# A nanobody against a thioredoxin-like fold protein

The starting design is a nanobody that rests its three CDR loops and part of its framework against a thioredoxin-like fold domain-containing protein from the DPANN group.

Target sequence: MKVKIFTKDECPNCPQAKDIGEKLETEGHNIEYYNISTIDGLTESSFYRIMSTPSILITEDDNKERNAWRSTLPSITEIRKVLAK

Starting nanobody: QVQLQESGGGLVQAGGSLRLSCAASGRTSSIYSMGWFRQAPGKEREFVAAIRWSSGTTKYVDSVKGRFTISRDNSKNTVYLEMNSLKPEDTAVYYCGATVRIITSSGRPVFEGYWGQGTQVTVSS

The two are predicted to dock like this:
Amino acid sequence: MKVKIFTKDECPNCPQAKDIGEKLETEGHNIEYYNISTIDGLTESSFYRIMSTPSILITEDDNKERNAWRSTLPSITEIRKVLAK
Amino acid sequence: QVQLQESGGGLVQAGGSLRLSCAASGRTSSIYSMGWFRQAPGKEREFVAAIRWSSGTTKYVDSVKGRFTISRDNSKNTVYLEMNSLKPEDTAVYYCGATVRIITSSGRPVFEGYWGQGTQVTVSS
């Protein structure tokens, strides 16, 4: 499974999402960061209809969506529950 | 490190068709996805369609779904956009975009994007 973290430039709540990503990365999880102000981030966000930042998405390794938090950030515990399955 | 060359734009009447092409060159082995964006005068660049390079999975903006088809030819490192049933509101400069996936020395993936120069599509009523 992969955790995809979508941010943008000048995003007040994006540091919290990045902190979640760093903690999960130290736990050995595969974390991908996407800045939607860039072409690569905009492209990836478009694949999953990410319309706001921060957003967190969990996919299978083949990019199939498993869970998404598009409006409000989840707790790290919620994310860990999905990753443990 | 990746260069993109668009072609196939032009002037067509409403209801007409065009096929855009975008050929990638340079360090193309790391291409992750390719796609099309468009920008009308005075508007922000908007997503049109994209394709994952390895899987062929596609995504379209709702306004073009059923009218536009994105496809790829991996052997030519080329992405296509077939545009049918064109409307005046499809008038824009169409930009090819490519995303590459790079693995850093730490083993962490980094993604980078590249734009083409753009090709004008004009749909007259």
């Amino acid at each position: 499974m992969k955790v995809k973290i979508f941010t943008k430039d000048e995003c007040p709540n994006c540091p919290q999402a990045k902190d979640i990503g760093e903690k999960l990365e130290t736990e050995g999880h595969n974390i991908e960061y996407y800045n939607i102000s860039t072409i690569d981030g905009l492209t990836e966000s478009s694949f999953y209809r990410i319309m706001s930042t921060p957003s967190i998405l969990i996919t299978e390794d083949d990019n199939k969506e498993r869970n998404a938090w598009r409006s409000t950030l989840p707790s790290i515990t919620e994310i860990r529950k999905v990753l443990a399955k | 490190q990746v260069q993109l060359q668009e072609s196939g734009g032009g002037l067509v009447q409403a209801g007409g068709s065009l096929r855009l092409s975008c050929a990638a060159s340079g360090r193309t082995s790391s291409i992750y996805s390719m796609g099309w964006f468009r920008q009308a005068p005075g508007k922000e660049r908007e997503f049109v369609a994209a394709i994952r390079w390895s899987s062929g999975t596609t995504k379209y903006v709702d306004s073009v779904k059923g009218r536009f088809t994105i496809s790829r030819d991996n052997s030519k490192n080329t992405v296509y956009l077939e545009m049918n049933s064109l409307k005046p509101e499809d008038t824009a400069v169409y930009y090819c975009g490519a995303t590459v996936r790079i693995i850093t020395s730490s083993g962490r993936p980094v993604f980078e994007g590249y734009w083409g120069q753009g090709t004008q599509v004009t749909v007259s009523s």

All structures and binding effects here are computed, and none has been checked by experiment. Numbering runs sequentially along each chain, without an antibody scheme.

In CDR2, the binder's Arg52 forms a salt bridge with target Glu44 and a hydrogen bond to Tyr48, despite the like-charged Lys4 nearby. Binder Ala50, Arg52 and Lys59 gather against target Phe47. In CDR3, Phe111 lies against target Glu32, Tyr34 and Asp40, while Arg108 pairs with target Glu25. Framework aromatics cover the target's helical Ile39, Leu42, Thr43 and Ser46.

Each candidate is built from and compared with the reference, the best design so far.

## The loops around target Glu44

What follows from changing the binder's isoleucine 51 to valine, arginine 52 to glutamine and threonine 57 to valine?

The candidate is expected to be a much weaker binder, and has no reliable placement. Neutral glutamine cannot keep the salt bridge to target Glu44, which probably matters more than the other CDR2 substitutions, at positions that only graze target Phe47.

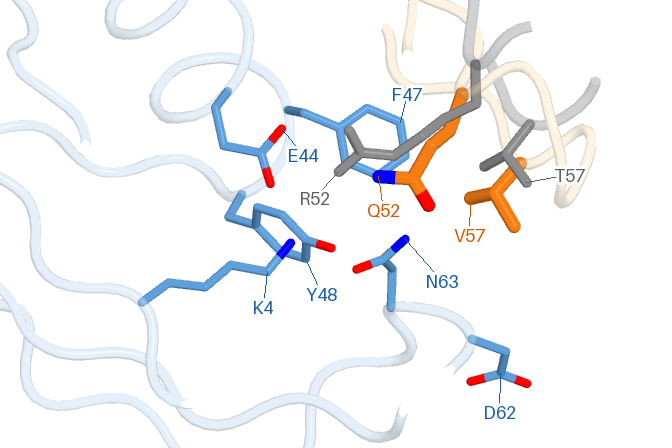
Arginine 52 to glutamine and threonine 57 to valine near target Glu44, Phe47 and Tyr48, with old side chains gray, new ones orange and target residues blue. Each close-up shows one of several predicted models, with close polar atoms joined by dashes; the discussion ignores those that don't recur across predictions.

What about tyrosine 32 to aspartate, alanine 98 to isoleucine and tyrosine 114 to asparagine?

This set is predicted to strengthen binding and becomes the reference. In CDR1, Ser33 gains packing against target Phe47, yet position 32 trades a hydrogen bond to target Asn63 for a like charge near Glu44. CDR3 positions 98 and 114 still just brush target Ile39, so the contacts do not fully explain the gain.

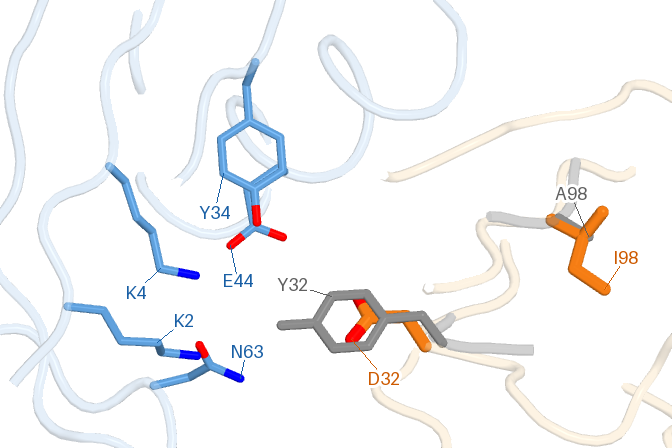
Tyrosine 32 to aspartate and alanine 98 to isoleucine, with target Lys4, Glu44 and Asn63.

## Across target Asp40, Phe47 and Glu25

How do threonine 99 to valine, phenylalanine 111 to tyrosine and asparagine 114 to tyrosine fare?

They give a poorer predicted binder. Within CDR3, Val99 adds target Thr43 to its Asp40 contact, Tyr111 loses the packing against target Glu32, and position 114 stays marginal. The added hydroxyl may shift the ring at 111.

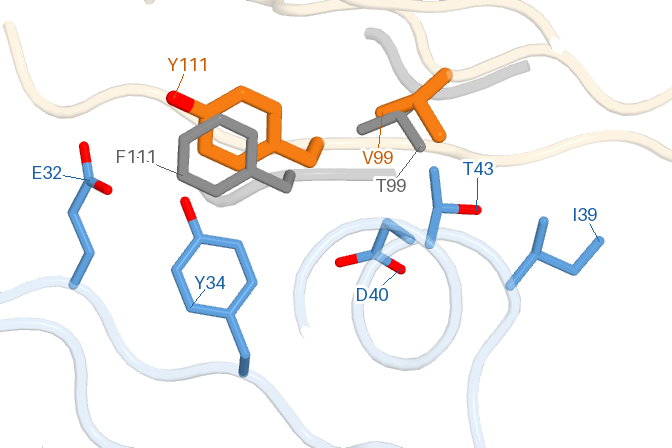
Phenylalanine 111 to tyrosine and threonine 99 to valine, with target Glu32, Tyr34, Asp40 and Thr43.

Suppose we change serine 33 to aspartate, alanine 50 to serine and threonine 57 to alanine?

By the model, this candidate is far less likely to bind, and its position is uncertain. Binder Ser33 and Ala50 both meet target Phe47 in the reference, and that ring plausibly tolerates added charge or polarity poorly.

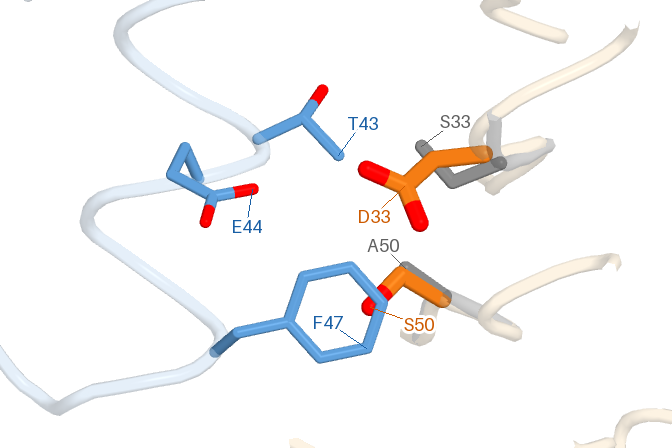
Serine 33 to aspartate and alanine 50 to serine, overlaid on the reference pose by target Thr43, Glu44 and Phe47.

What is the effect of arginine 108 to serine, phenylalanine 111 to tyrosine and glutamate 112 to tryptophan?

The calculation strongly disfavors this CDR3 set and finds no dependable complex. Serine can supply neither Arg108's salt bridge to target Glu25 nor its long reach toward Tyr33, though the other substitutions may share the cost.

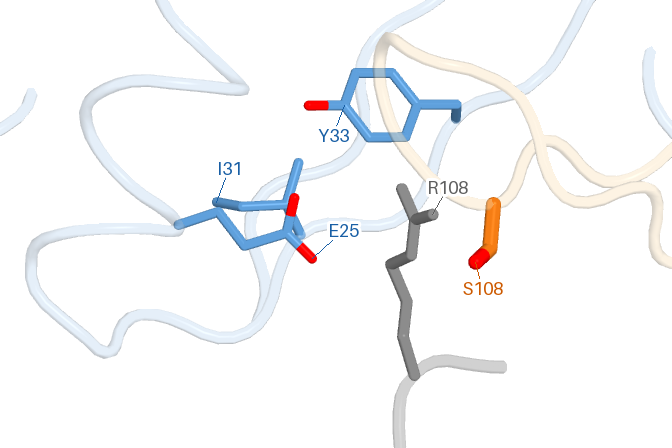
Arginine 108 to serine, overlaid on the reference pose by target Glu25, Ile31 and Tyr33.

Where do threonine 99 to valine, valine 100 to alanine and phenylalanine 111 to tyrosine lead?

They are predicted to weaken binding greatly. Val99 again reaches target Thr43, but Tyr111 keeps only Asp40, leaving the target's strand residues Glu32 and Tyr34. Position 100 has no stable contact either way and might instead support CDR3's shape.

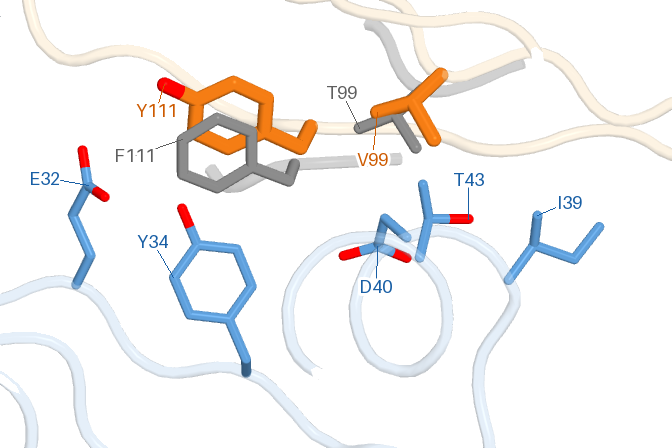
Phenylalanine 111 to tyrosine and threonine 99 to valine beside target Glu32, Tyr34 and Asp40.

And methionine 34 to valine with threonine 99 to valine and phenylalanine 111 to tyrosine?

A weaker binder is expected. Binder position 34, in CDR1, makes no lasting contact before or after. Once more Val99 gains target Thr43 and Tyr111 gives up target Glu32, which suggests an unprofitable exchange.

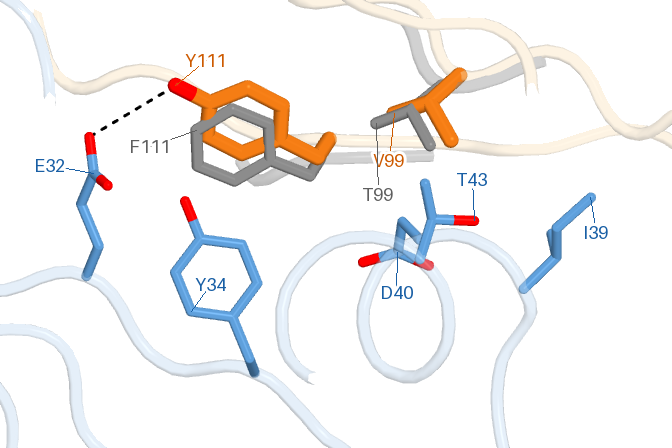
Phenylalanine 111 to tyrosine and threonine 99 to valine among target Glu32, Asp40 and Thr43.

## The patch at target Glu44, Phe47 and Tyr48

What comes of arginine 52 to isoleucine, proline 109 to isoleucine and glycine 113 to lysine?

The result is a much poorer predicted binder, without a trustworthy pose. Isoleucine cannot reproduce Arg52's polar bonds to target Glu44 and Tyr48. Replacing the lightly contacting proline and glycine could also reshape CDR3.

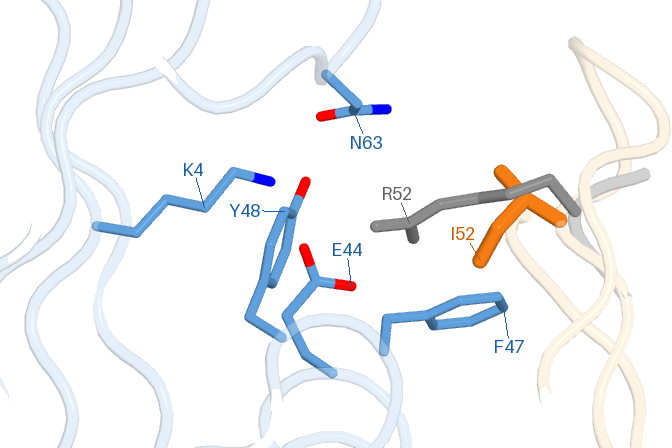
Arginine 52 to isoleucine, overlaid on the reference pose by target Glu44, Phe47 and Tyr48.

How does the design respond to aspartate 32 to threonine, arginine 52 to alanine and threonine 99 to valine?

Binding is predicted to weaken sharply, and no clear docking emerges. Thr32 removes a like charge near target Glu44, but losing Arg52's salt bridge and packing probably outweighs any relief.

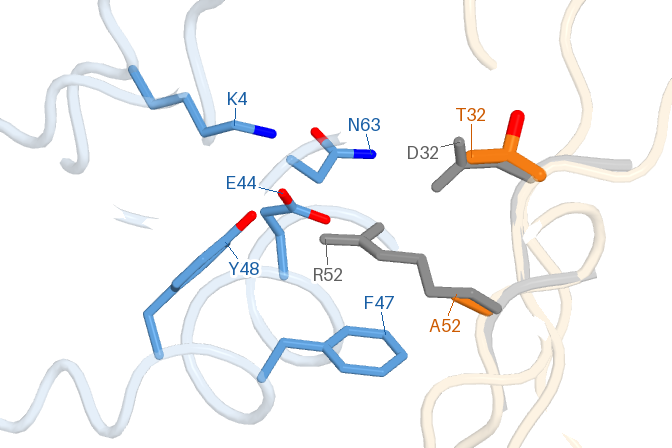
Arginine 52 to alanine and aspartate 32 to threonine, overlaid on the reference pose by target Glu44, Phe47 and Asn63.

What happens with arginine 52 to lysine, isoleucine 98 to valine and phenylalanine 111 to leucine?

The model finds this candidate far less likely to bind and cannot place it reliably. Lysine keeps the charge but lacks arginine's flat, multiply hydrogen-bonding tip, which may be needed to engage target Glu44 and Tyr48 together. Losing the aromatic ring at binder position 111 is another possible cause.

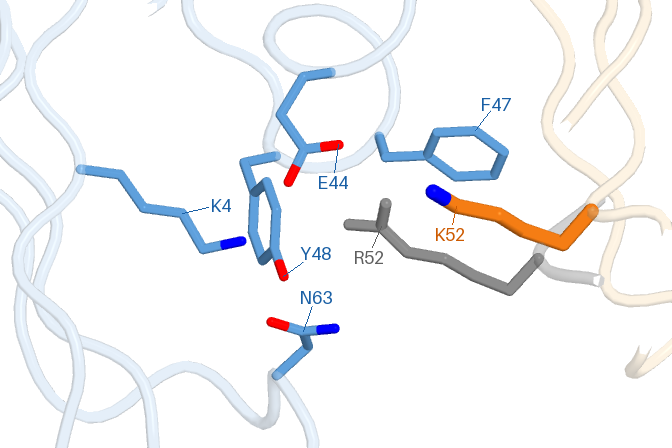
Arginine 52 to lysine, with target Glu44, Phe47 and Tyr48.

## The target strand at Glu32 and its neighboring helix

What should we expect from isoleucine 51 to leucine, isoleucine 98 to serine and phenylalanine 111 to tyrosine?

This combination is heavily disfavored by the calculation. Tyr111 swaps packing against target Glu32 for a hydrogen bond to it, binder Phe37 gains contact with target Thr43, and positions 51 and 98 remain peripheral. These contacts leave so large a drop unexplained.

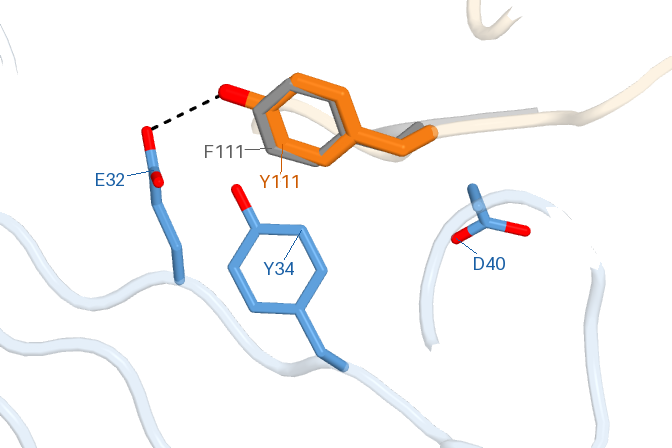
Phenylalanine 111 to tyrosine, with target Glu32, Tyr34 and Asp40.

How about threonine 99 to valine, phenylalanine 111 to tyrosine and glycine 113 to alanine?

A much weaker binder is expected, with no settled orientation. Gly113 skims target Ile39 and Asp40 in the reference, so even a methyl group might crowd that spot or restrict the backbone, compounding the other substitutions.

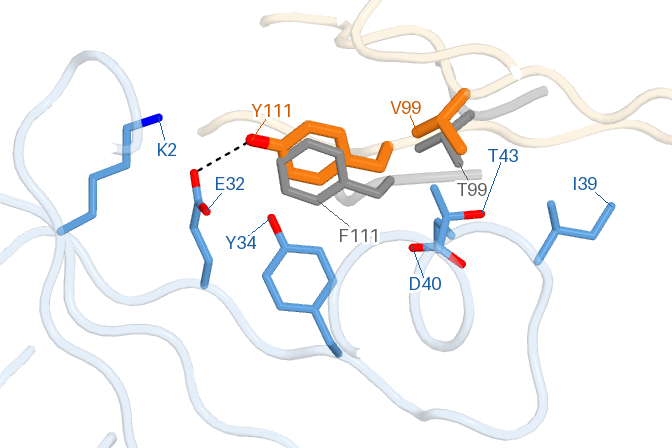
Phenylalanine 111 to tyrosine and threonine 99 to valine near target Tyr34, Ile39 and Asp40.

What results from arginine 52 to methionine, arginine 108 to leucine and proline 109 to threonine?

Predicted binding is far weaker, and the complex is poorly defined. Methionine and leucine can pack but carry no charge, so the likely cost is the salt bridges to target Glu44 and Glu25.

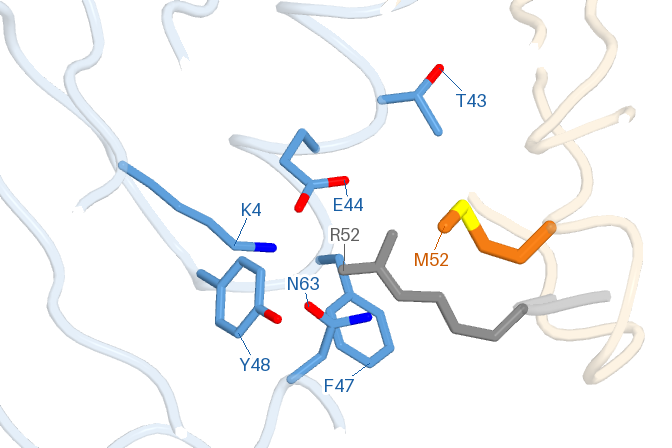
Arginine 52 to methionine, with target Glu44, Phe47 and Tyr48.

## Along the helix from target Ile39 to Tyr48

How do aspartate 32 to serine, serine 33 to threonine and alanine 50 to proline compare with the reference?

They make a far poorer predicted binder. Ser32 has no persistent contact, and position 33 moves from target Phe47 to Thr43. Pro50 still meets target Phe47, but binder Lys59 and Phe111 lose packing against target Arg49 and Glu32, respectively. Proline may distort the backbone and shift the fit.

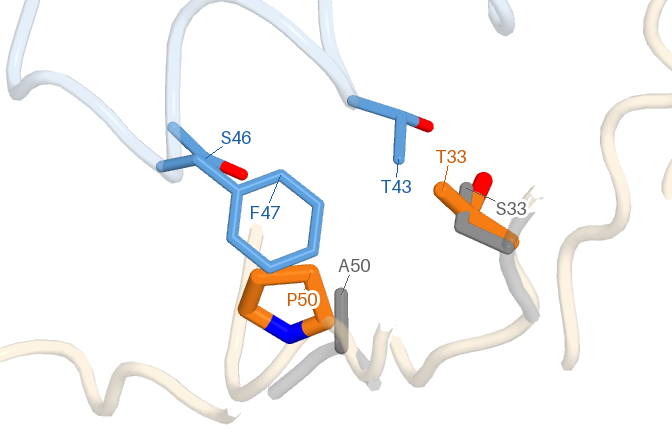
Alanine 50 to proline and serine 33 to threonine, with target Thr43, Ser46 and Phe47.

What follows from threonine 99 to serine, glutamate 112 to arginine and asparagine 114 to aspartate?

The calculation favors this candidate, which becomes the reference. Ser99 keeps the contact with target Asp40, and framework Phe37 gains target Ile39. Positions 112 and 114 still only graze target Asp40 and Ile39, respectively. Turning a negative charge positive near Asp40 could help, but no substitution can be credited alone.

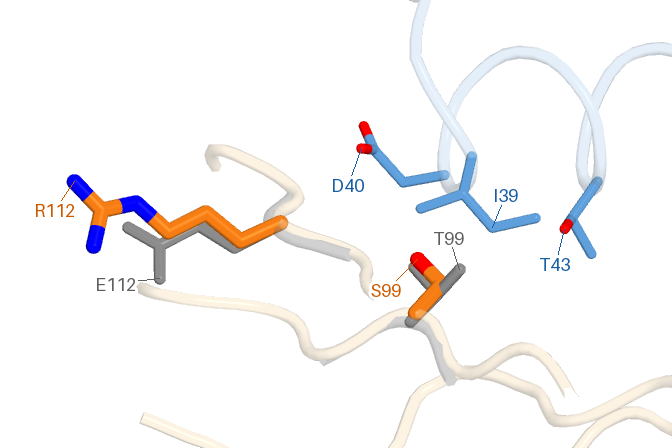
Threonine 99 to serine and glutamate 112 to arginine, with target Ile39, Asp40 and Thr43.

What is the effect of arginine 52 to tyrosine, arginine 108 to glycine and aspartate 114 to methionine?

By the model, binding is much less likely, and no convincing pose appears. Tyr52 offers a ring for target Phe47, but neither it nor Gly108 can form the salt bridges to target Glu44 and Glu25, a plausible reason for the drop.

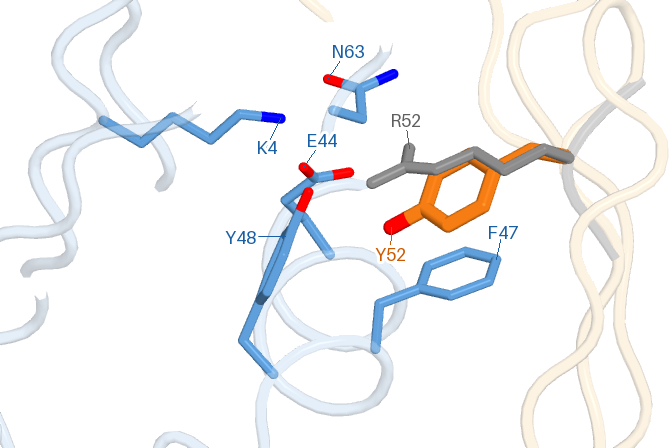
Arginine 52 to tyrosine, overlaid on the reference pose by target Glu44, Phe47 and Tyr48.

## The whole interface

The best design carries Asp32, Ile98, Ser99, Arg112 and Asp114. It is expected to be a much stronger binder than the start, with moderate confidence in the modelled interface.

Its sequence: QVQLQESGGGLVQAGGSLRLSCAASGRTSSIDSMGWFRQAPGKEREFVAAIRWSSGTTKYVDSVKGRFTISRDNSKNTVYLEMNSLKPEDTAVYYCGISVRIITSSGRPVFRGDWGQGTQVTVSS

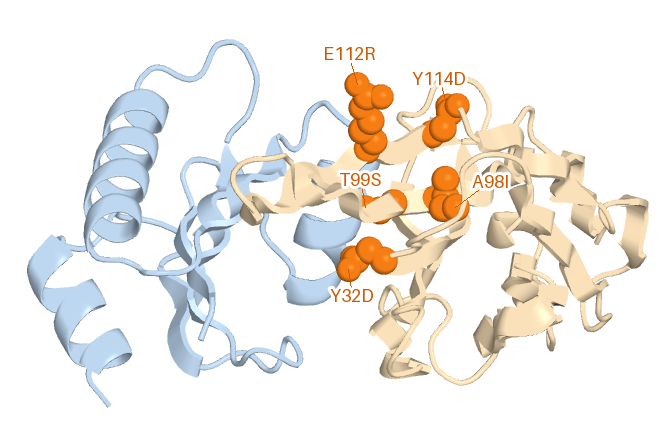
The final complex, with the target pale blue, the binder pale orange and side chains that differ from the start as orange spheres.

The predictions favor keeping the binder's central contacts: Arg52 for target Glu44, Phe47 and Tyr48; Arg108 for Glu25 and Tyr33; and Phe111 for Glu32, Tyr34 and Asp40. They also favor small, uncharged residues at binder positions 33 and 50 against target Phe47. Beside target Asp40, they favor a small hydroxyl side chain at 99 and glycine at 113, whose backbone hydrogen-bonds to it in the final model. The framework, never varied, supplies Phe37, Phe47 and Trp115 against the helix and Asp62 opposite target Arg49.

Substitutions always come in groups here, so individual preferences are inferences. Still, the predicted gains come mostly from changes at the interface's margins, and the predictions advise against replacing either interface arginine at 52 or 108, putting tyrosine or leucine at 111 or valine at 99, and introducing aspartate at 33 or proline at 50.